Q: The target is bacterial 2-oxo-4-hydroxy-4-carboxy-5-ureidoimidazoline decarboxylase.

Target sequence: MKSPTELARASSEEYLKVFSNLYEHSPWFVEKSLDDVLADEKYNDLESFHQLLSSIMLHSDNDLQDSLIVAHPTLAGKKAQTNQLTDFSTTEQKSAGLSDCSDSEIRLFESLNEEYFSKFNFPFIMAVKEKNKTDIIASFKIRIGNSMADERSNALNEINKIAWLRIKEIYGI

Starting minibinder: QRLTPAERRRRFLSQMRQVLIRVVNRVRGYRNAGMSPRETLEGFNRELLPEALQDIRDIVEDYLQ

Modelled complex:
């Protein structure tokens, strides 16, 4: 796989195709990065590339951030059980055992997701690679106690962790 | 574990509310990404509406079980 600047210079269309799914249903953050990546070979360093994308997203309009947040699938939801997730989301939830929940586990995650959404008006978002169901449940229980502002910030930070894990998946690292 | 009728109704309404919140915020996101009203409706029809309809069908199916 070509590095980000090499790919962008070879084909901006392919750059967007490869990276547009880093942010759930929100290709505009990667679209906004294109001119910067084209102009500077430092973005061939993947951490620098991720920092650029993270900065673009974190400095974007609140409505654009809100759209990004609500675009995420619920953890262990019906889409995970019926194979209706994107390729990235499928891999991520399978890594944490969320595609193989028992009936009681499904009901527990439904209850946790419902409680979280009722309080915050957005879905619970967590980078679940290298996590298990116990870790996820513990995180729900801690994060439900946060303020609205703190939890919104946590959601955005988790989204950028997910984007980093997706970059690593693309490059096989 | 069997939910009471009131609990089933609350879950049903809450799940529908989540779909509407997602739709509203996604549409606002399209506009703030620079999409015109026409482009926003086209994106809604192509991507968001089919997703929302599938979610609504799943919610109704769950309610009726």
């Amino acid at each position: 796989m070509k590095s980000p600047t090499e790919l962008a210079r070879a084909s901006s269309e392919e750059y967007l195709k490869v990276f547009s799914n880093l942010y759930e249903h929100s290709p505009w953050f990667v679209e906004k990065s294109l001119d910067d990546v084209l102009a500077d070979e430092k973005y061939n360093d993947l951490e620098s590339f991720h920092q650029l994308l993270s900065s673009i997203m974190l400095h974007s309009d609140n409505d654009l951030q809100d759209s990004l947040i609500v675009a995420h699938p619920t953890l262990a939801g019906k889409k995970a059980q019926t194979n209706q997730l994107t390729d990235f989301s499928t891999t991520e939830q399978k890594s944490a055992g969320l595609s193989d929940c028992s009936d009681s586990e499904i009901r527990l995650f439904e209850s946790l997701n419902e409680e979280y959404f009722s309080k915050f008006n957005f879905p619970f978002i967590m980078a679940v690679k290298e996590k298990n169901k116990t870790d996820i449940i513990a995180s729900f229980k801690i994060r439900i106690g946060n303020s609205m502002a703190d939890e919104r910030s946590n959601a955005l930070n988790e989204i950028n962790k997910i984007a980093w894990l997706r970059i690593k998946e693309i490059y096989g690292i | 574990q069997r939910l009471t009728p009131a609990e089933r109704r609350r879950r049903f309404l809450s799940q529908m509310r989540q779909v509407l919140i997602r739709v509203v915020n996604r549409v606002r996101g399209y506009r703030n990404a620079g999409m015109s009203p026409r482009e926003t409706l086209e994106g809604f029809n192509r991507e968001l509406l089919p997703e929302a309809l599938q979610d609504i069908r799943d919610i109704v199916e769950d309610y009726l079980q």

A: Every structure and outcome here comes from computational prediction, not from measurement.

Q: With the starting design as the reference, the first step is S14R. The binder's Ser14 hydrogen-bonds to the target's Glu114. What does arginine do?

A: It is predicted to be very harmful, so the reference stays. The binder can no longer be placed reliably on the target. Arginine could pair with glutamate, but may be too long for this spot.

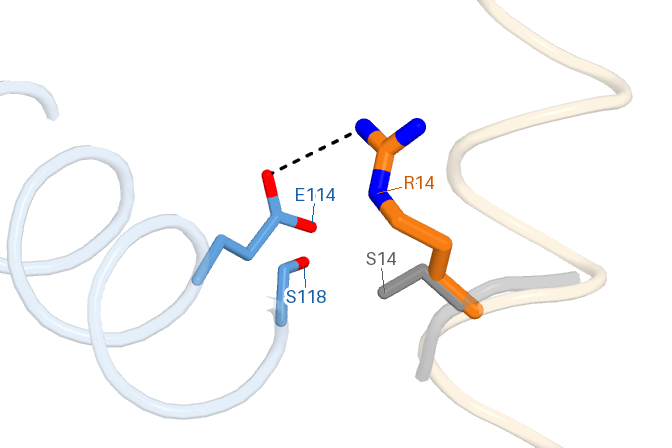
S14R near target Glu114 and Ser118, with the old side chain gray, the new one orange and target residues blue. These views use one predicted model apiece and draw its polar contacts as dashes; the discussion ignores those that don't recur across predictions.

Q: On the binder's first helix, Arg26 rests against the target's His25, Val70 and Ala71, and Tyr30 against the target's Trp28. How about R26K with Y30R?

A: The pair is predicted to be strongly harmful and is dropped, with no dependable binding mode. Lysine lacks arginine's flat end and arginine lacks tyrosine's ring, so either mutation could spoil the packing.

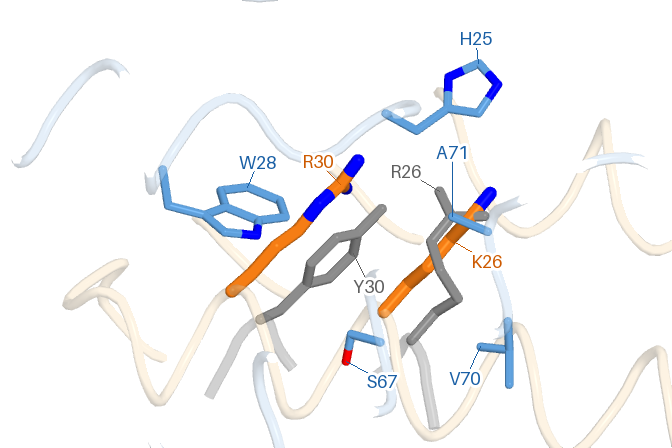
R26K and Y30R, with target His25, Trp28, Val70 and Ala71.

Q: What about N25R with G29A? Binder Asn25 lies against target Val70, while binder Gly29 just grazes target Asp63, Leu64 and Ser67.

A: Together they are predicted to be very harmful, leaving the reference unchanged and the binder's position uncertain. Both add bulk where the helix may lack room.

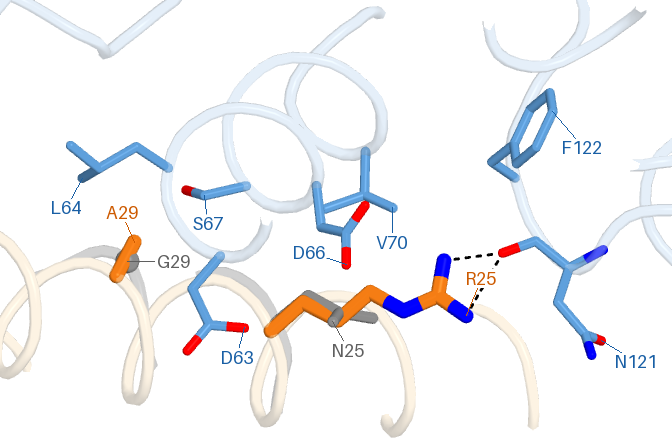
N25R and G29A, with target Asp63, Leu64, Ser67 and Val70.

Q: The binder's Arg17 hydrogen-bonds to target Asn121, and its Ile21 meets target Phe117. What happens with R17S and I21A?

A: This step is predicted to be severely harmful and is set aside. No reliable complex emerges. The shorter side chains probably give up both the hydrogen bond and nonpolar cover for the ring, though their effects cannot be separated.

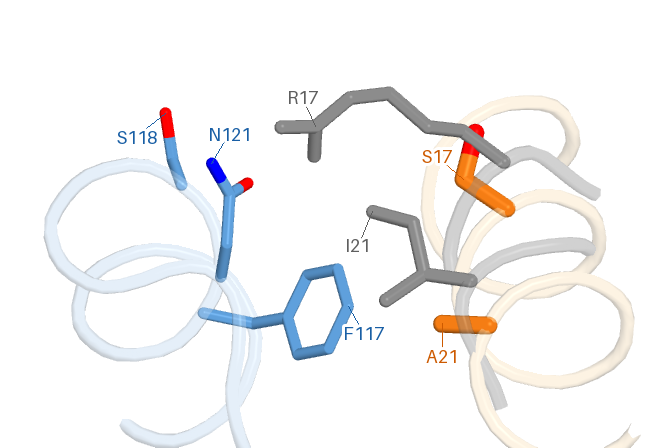
R17S and I21A, with target Phe117, Ser118 and Asn121.

Q: Binder Arg22 sits against target Val70. How does R22M fare?

A: It is predicted to be very helpful, and this variant becomes the reference. Met22 keeps the contact, and an uncharged, greasy side chain plausibly suits valine better. On the binder's second helix, Glu51 gains a salt bridge to target Lys79, and Gln54 now touches target Gln84.

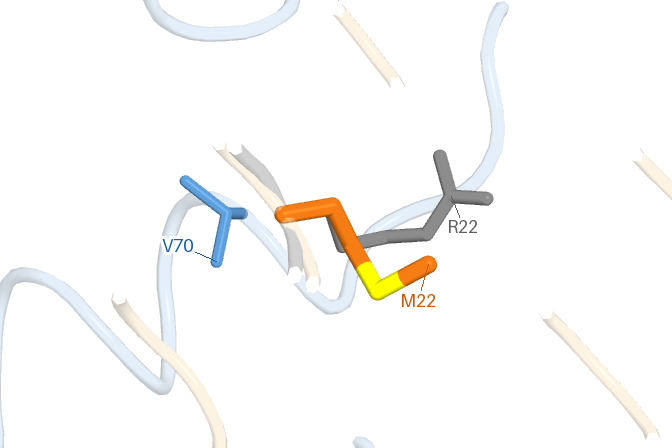
R22M beside target Val70.

Q: In this reference, binder Ser14 only brushes target Ser118. What does S14D do?

A: Aspartate is predicted to be very harmful, so serine stays. The docking is uncertain, but repulsion from target Glu114 is possible. With both charges faring poorly, the position may need something small and neutral.

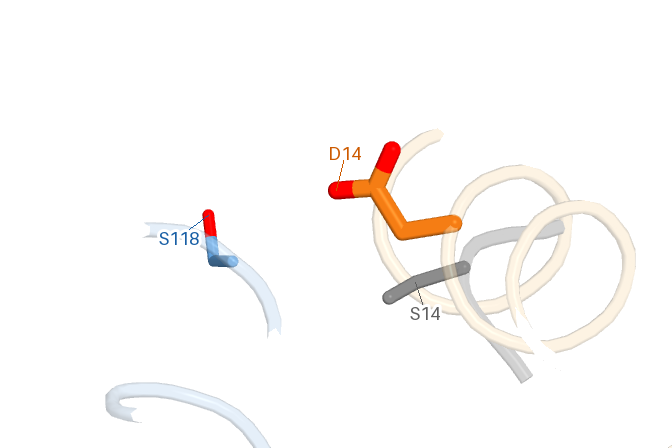
S14D beside target Ser118.

Q: And A33K, where the binder's Ala33 lies against the target's Trp28?

A: That mutation is predicted to be highly harmful and is not kept. No trustworthy arrangement results. A methyl group probably fits against the tryptophan where a long, charged chain cannot.

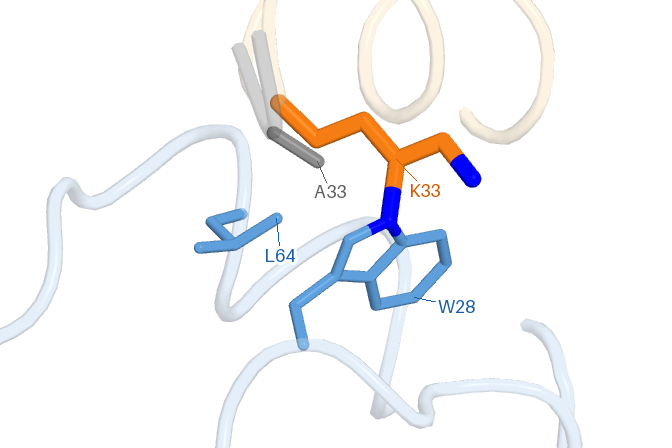
A33K, with target Trp28 and Leu64.

Q: Binder Arg28 forms a salt bridge with target Asp63. What follows from R28Y?

A: The swap is predicted to be very harmful, and arginine remains. Tyrosine's contacts are unresolved, but it has no positive charge to offer the aspartate, a likely reason for the loss.

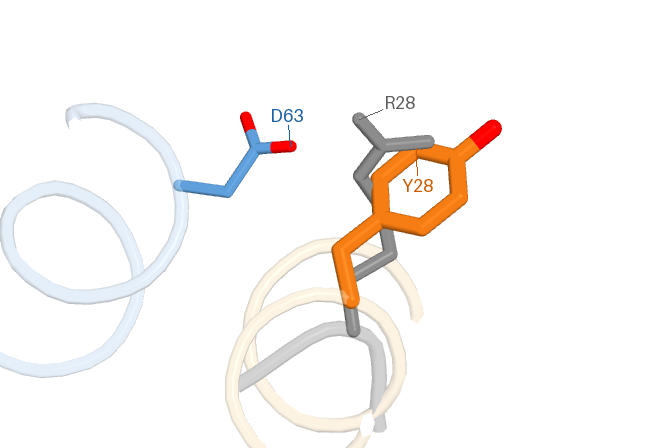
R28Y beside target Asp63.

Q: Next come G29K and N32V. Binder Gly29 skims target Asp63, Leu64 and Ser67, while binder Asn32 touches the first two and hydrogen-bonds to that aspartate. What is the result?

A: They are predicted to be strongly harmful and are discarded. The binder finds no convincing placement. Lysine may crowd the target surface, and valine's side chain cannot make the hydrogen bond; either could be responsible.

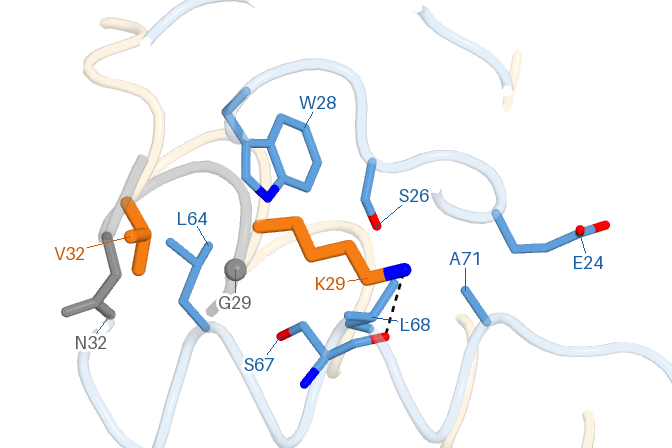
G29K and N32V, with target Trp28, Leu64, Ser67 and their neighbors.

Q: From the binder's second helix, Glu47 leans on target His25 and hydrogen-bonds to it. What about E47A?

A: Trimming it is predicted to be very harmful, so glutamate is retained. The complex becomes uncertain, which suggests that this polar contact helps anchor the second helix.

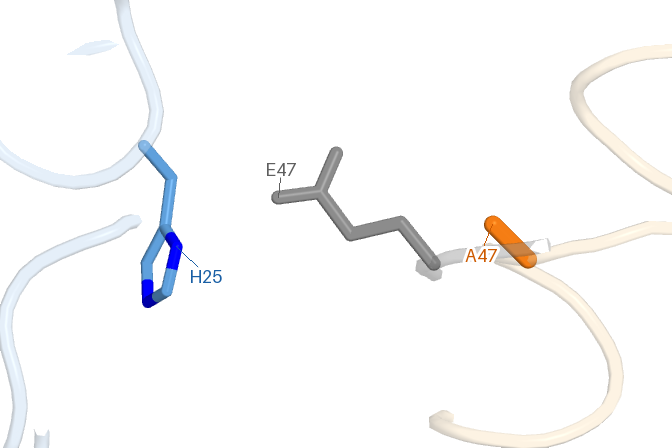
E47A beside target His25.

Q: R26Y changes the binder arginine that spans target His25, Val70 and Ala71. How does a ring do there?

A: It is predicted to be severely harmful, and the reference holds. There is no dependable structure to inspect, but a rigid ring may be unable to follow the surface as arginine does.

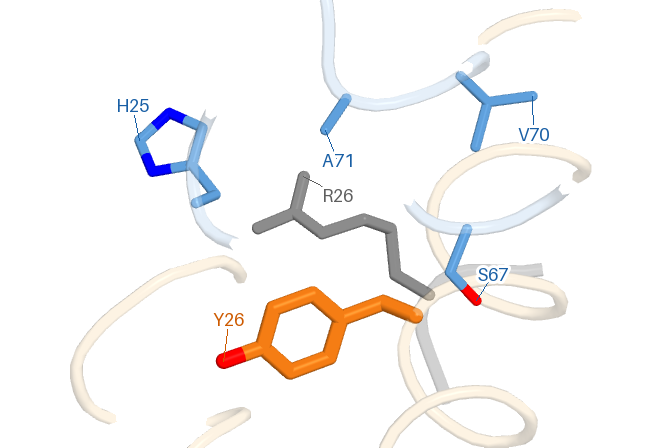
R26Y, with target His25, Ser67, Val70 and Ala71.

Q: What of R17Y, at the binder arginine that hydrogen-bonds to target Asn121?

A: This too is predicted to be very harmful and is left behind. With the binding mode unclear, either a lost hydrogen bond or an awkwardly placed ring could explain it.

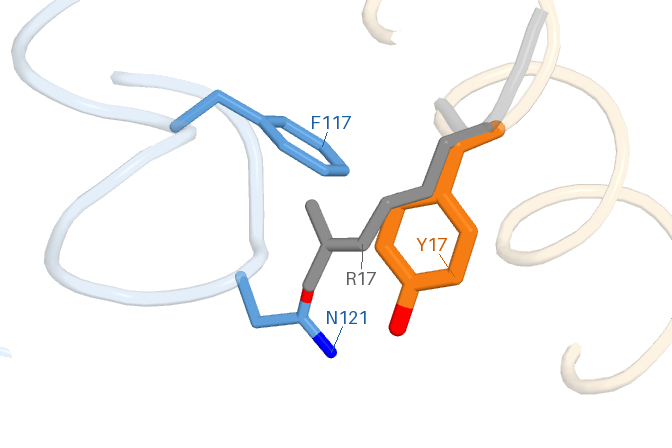
R17Y, with target Phe117 and Asn121.

Q: Now R17Q comes with D62E. Binder Arg17 bonds to target Asn121, and binder Asp62 makes a salt bridge with target Lys78 while lying near the like-charged target Glu110. How do they fare?

A: The combination is predicted to be strongly harmful and is not adopted. Gln17 makes no lasting target contact, and Glu62 loses the salt bridge but stays near Glu110. Two attractions disappear while a likely repulsion remains, which may explain the drop.

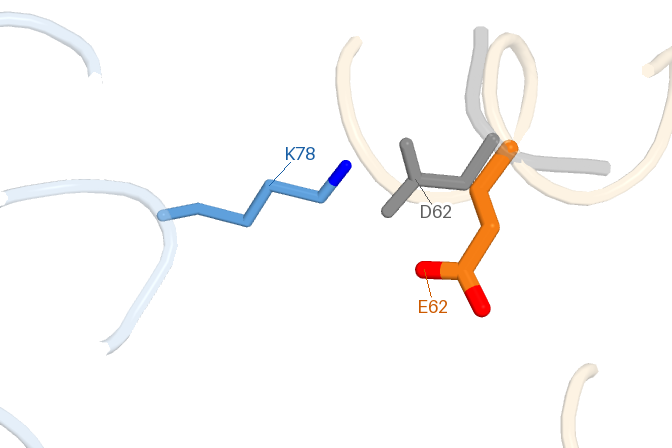
D62E beside target Lys78.

Q: What about R17D with N32G? Binder Arg17 has its bond to target Asn121, and binder Asn32 contacts target Asp63 and Leu64, hydrogen-bonding to the former.

A: This pair is predicted to be helpful and gives the new reference. Asp17 has no stable partner and Gly32 only grazes target Leu64, but binder Arg28 now also nestles against target Asp63. A smaller residue at 32 may let the helix settle, though the contacts do not fully explain the gain.

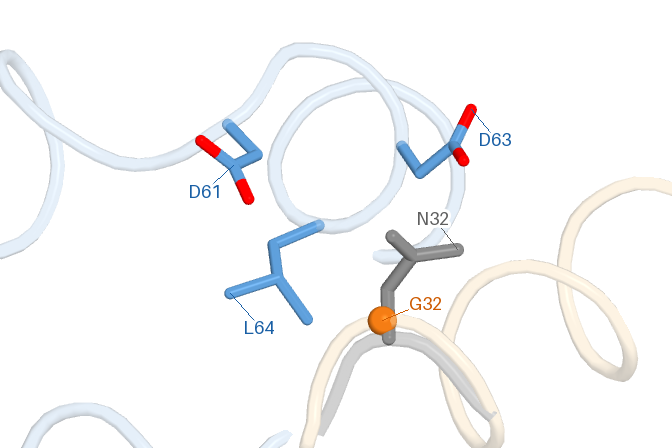
N32G, with target Asp61, Asp63 and Leu64.

Q: From there, D17R and G32A replace the binder's unpartnered Asp17 and its Gly32, which lightly touches target Leu64. What happens?

A: They are predicted to be helpful, and both enter the reference. Arg17 regains its hydrogen bond to target Asn121, and Ala32 fits against target Asp63 and Leu64. Either may contribute here. Since only N32A separates this design from the earlier R22M reference, alanine does outrank asparagine at 32, perhaps because it is compact and favors a helix.

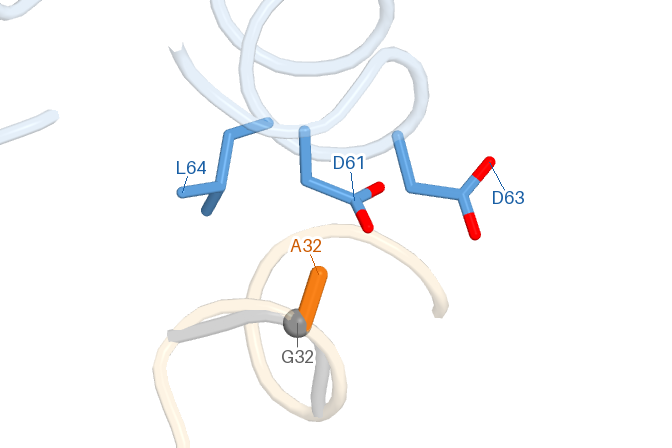
G32A, with target Asp61, Asp63 and Leu64.

Q: How about R26K with G29Q? Binder Arg26 still covers target His25, Val70 and Ala71, and binder Gly29 brushes target Asp63, Leu64 and Ser67.

A: That step is predicted to be very harmful, so neither is kept. The binder's placement is unreliable. Both positions have featured in earlier losses, and poorer packing or crowding could each be at work.

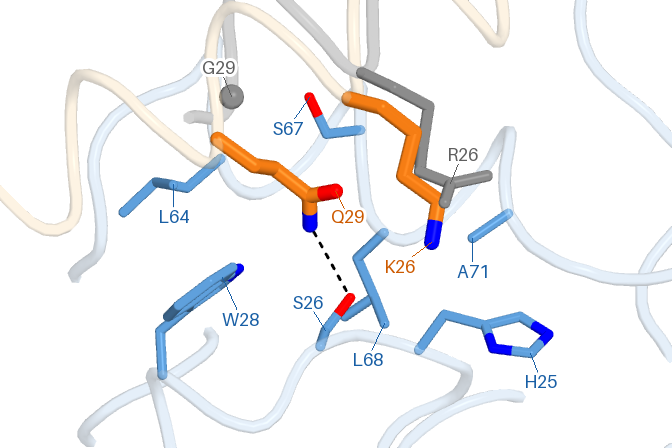
R26K and G29Q, with target His25, Trp28, Leu64, Ser67 and Ala71.

Q: And Q18I with G29N? Binder Gln18 lies against target Phe117, and binder Gly29 has the same light contacts.

A: These are predicted to be highly harmful, and the reference stands. No credible complex forms. Every variant that enlarges Gly29 fares badly, suggesting a tight space, but each carries a second mutation that could be to blame.

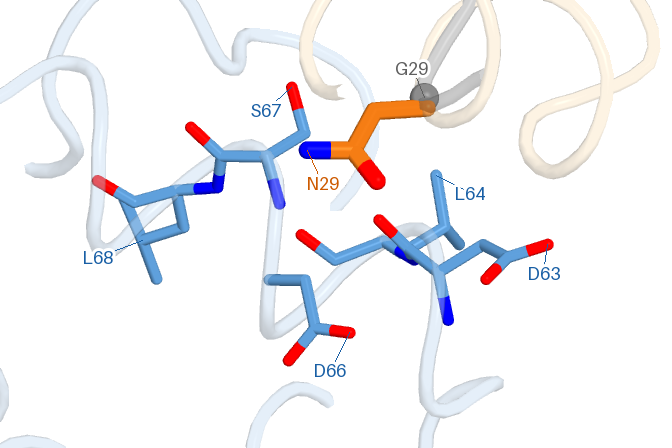
G29N, with the variant laid onto the reference's pose, near target Asp63, Leu64 and Ser67.

Q: Which design ranks best overall?

A: The one carrying R22M and N32A, which is predicted to be far better than the start.

Its sequence: QRLTPAERRRRFLSQMRQVLIMVVNRVRGYRAAGMSPRETLEGFNRELLPEALQDIRDIVEDYLQ

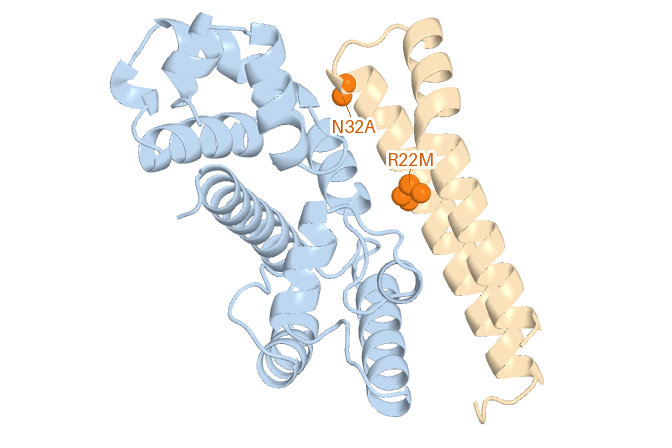
The whole final complex, with the target pale blue, the binder pale orange and side chains that differ from the start as orange spheres.

Q: What does this target want from a binder?

A: The predictions favor a close-fitting first helix: Gln18 and Ile21 against target Phe117, Asn25 and a nonpolar Met22 against target Val70, Arg26 across target His25, Val70 and Ala71, and an aromatic Tyr30 and small Ala33 against target Trp28. Compact residues appear to suit binder positions 14, 29 and 32.

Polar contacts surround that core. The binder's Arg11, Arg17 and Arg28 meet the target's Glu110, Asn121 and Asp63, respectively, although one improved variant does without Arg17. The second helix supplies acidic side chains: Glu47 for target His25, Glu51 and Asp55 for target Lys79, and Asp62 for target Lys78.

In the binder, the predictions disfavor charge at 14, lysine at 33, tyrosine at 17, 26 or 28, and alanine at 47. Enlarging Gly29 or lengthening Asp62 also looks risky, though that evidence comes only from paired mutations.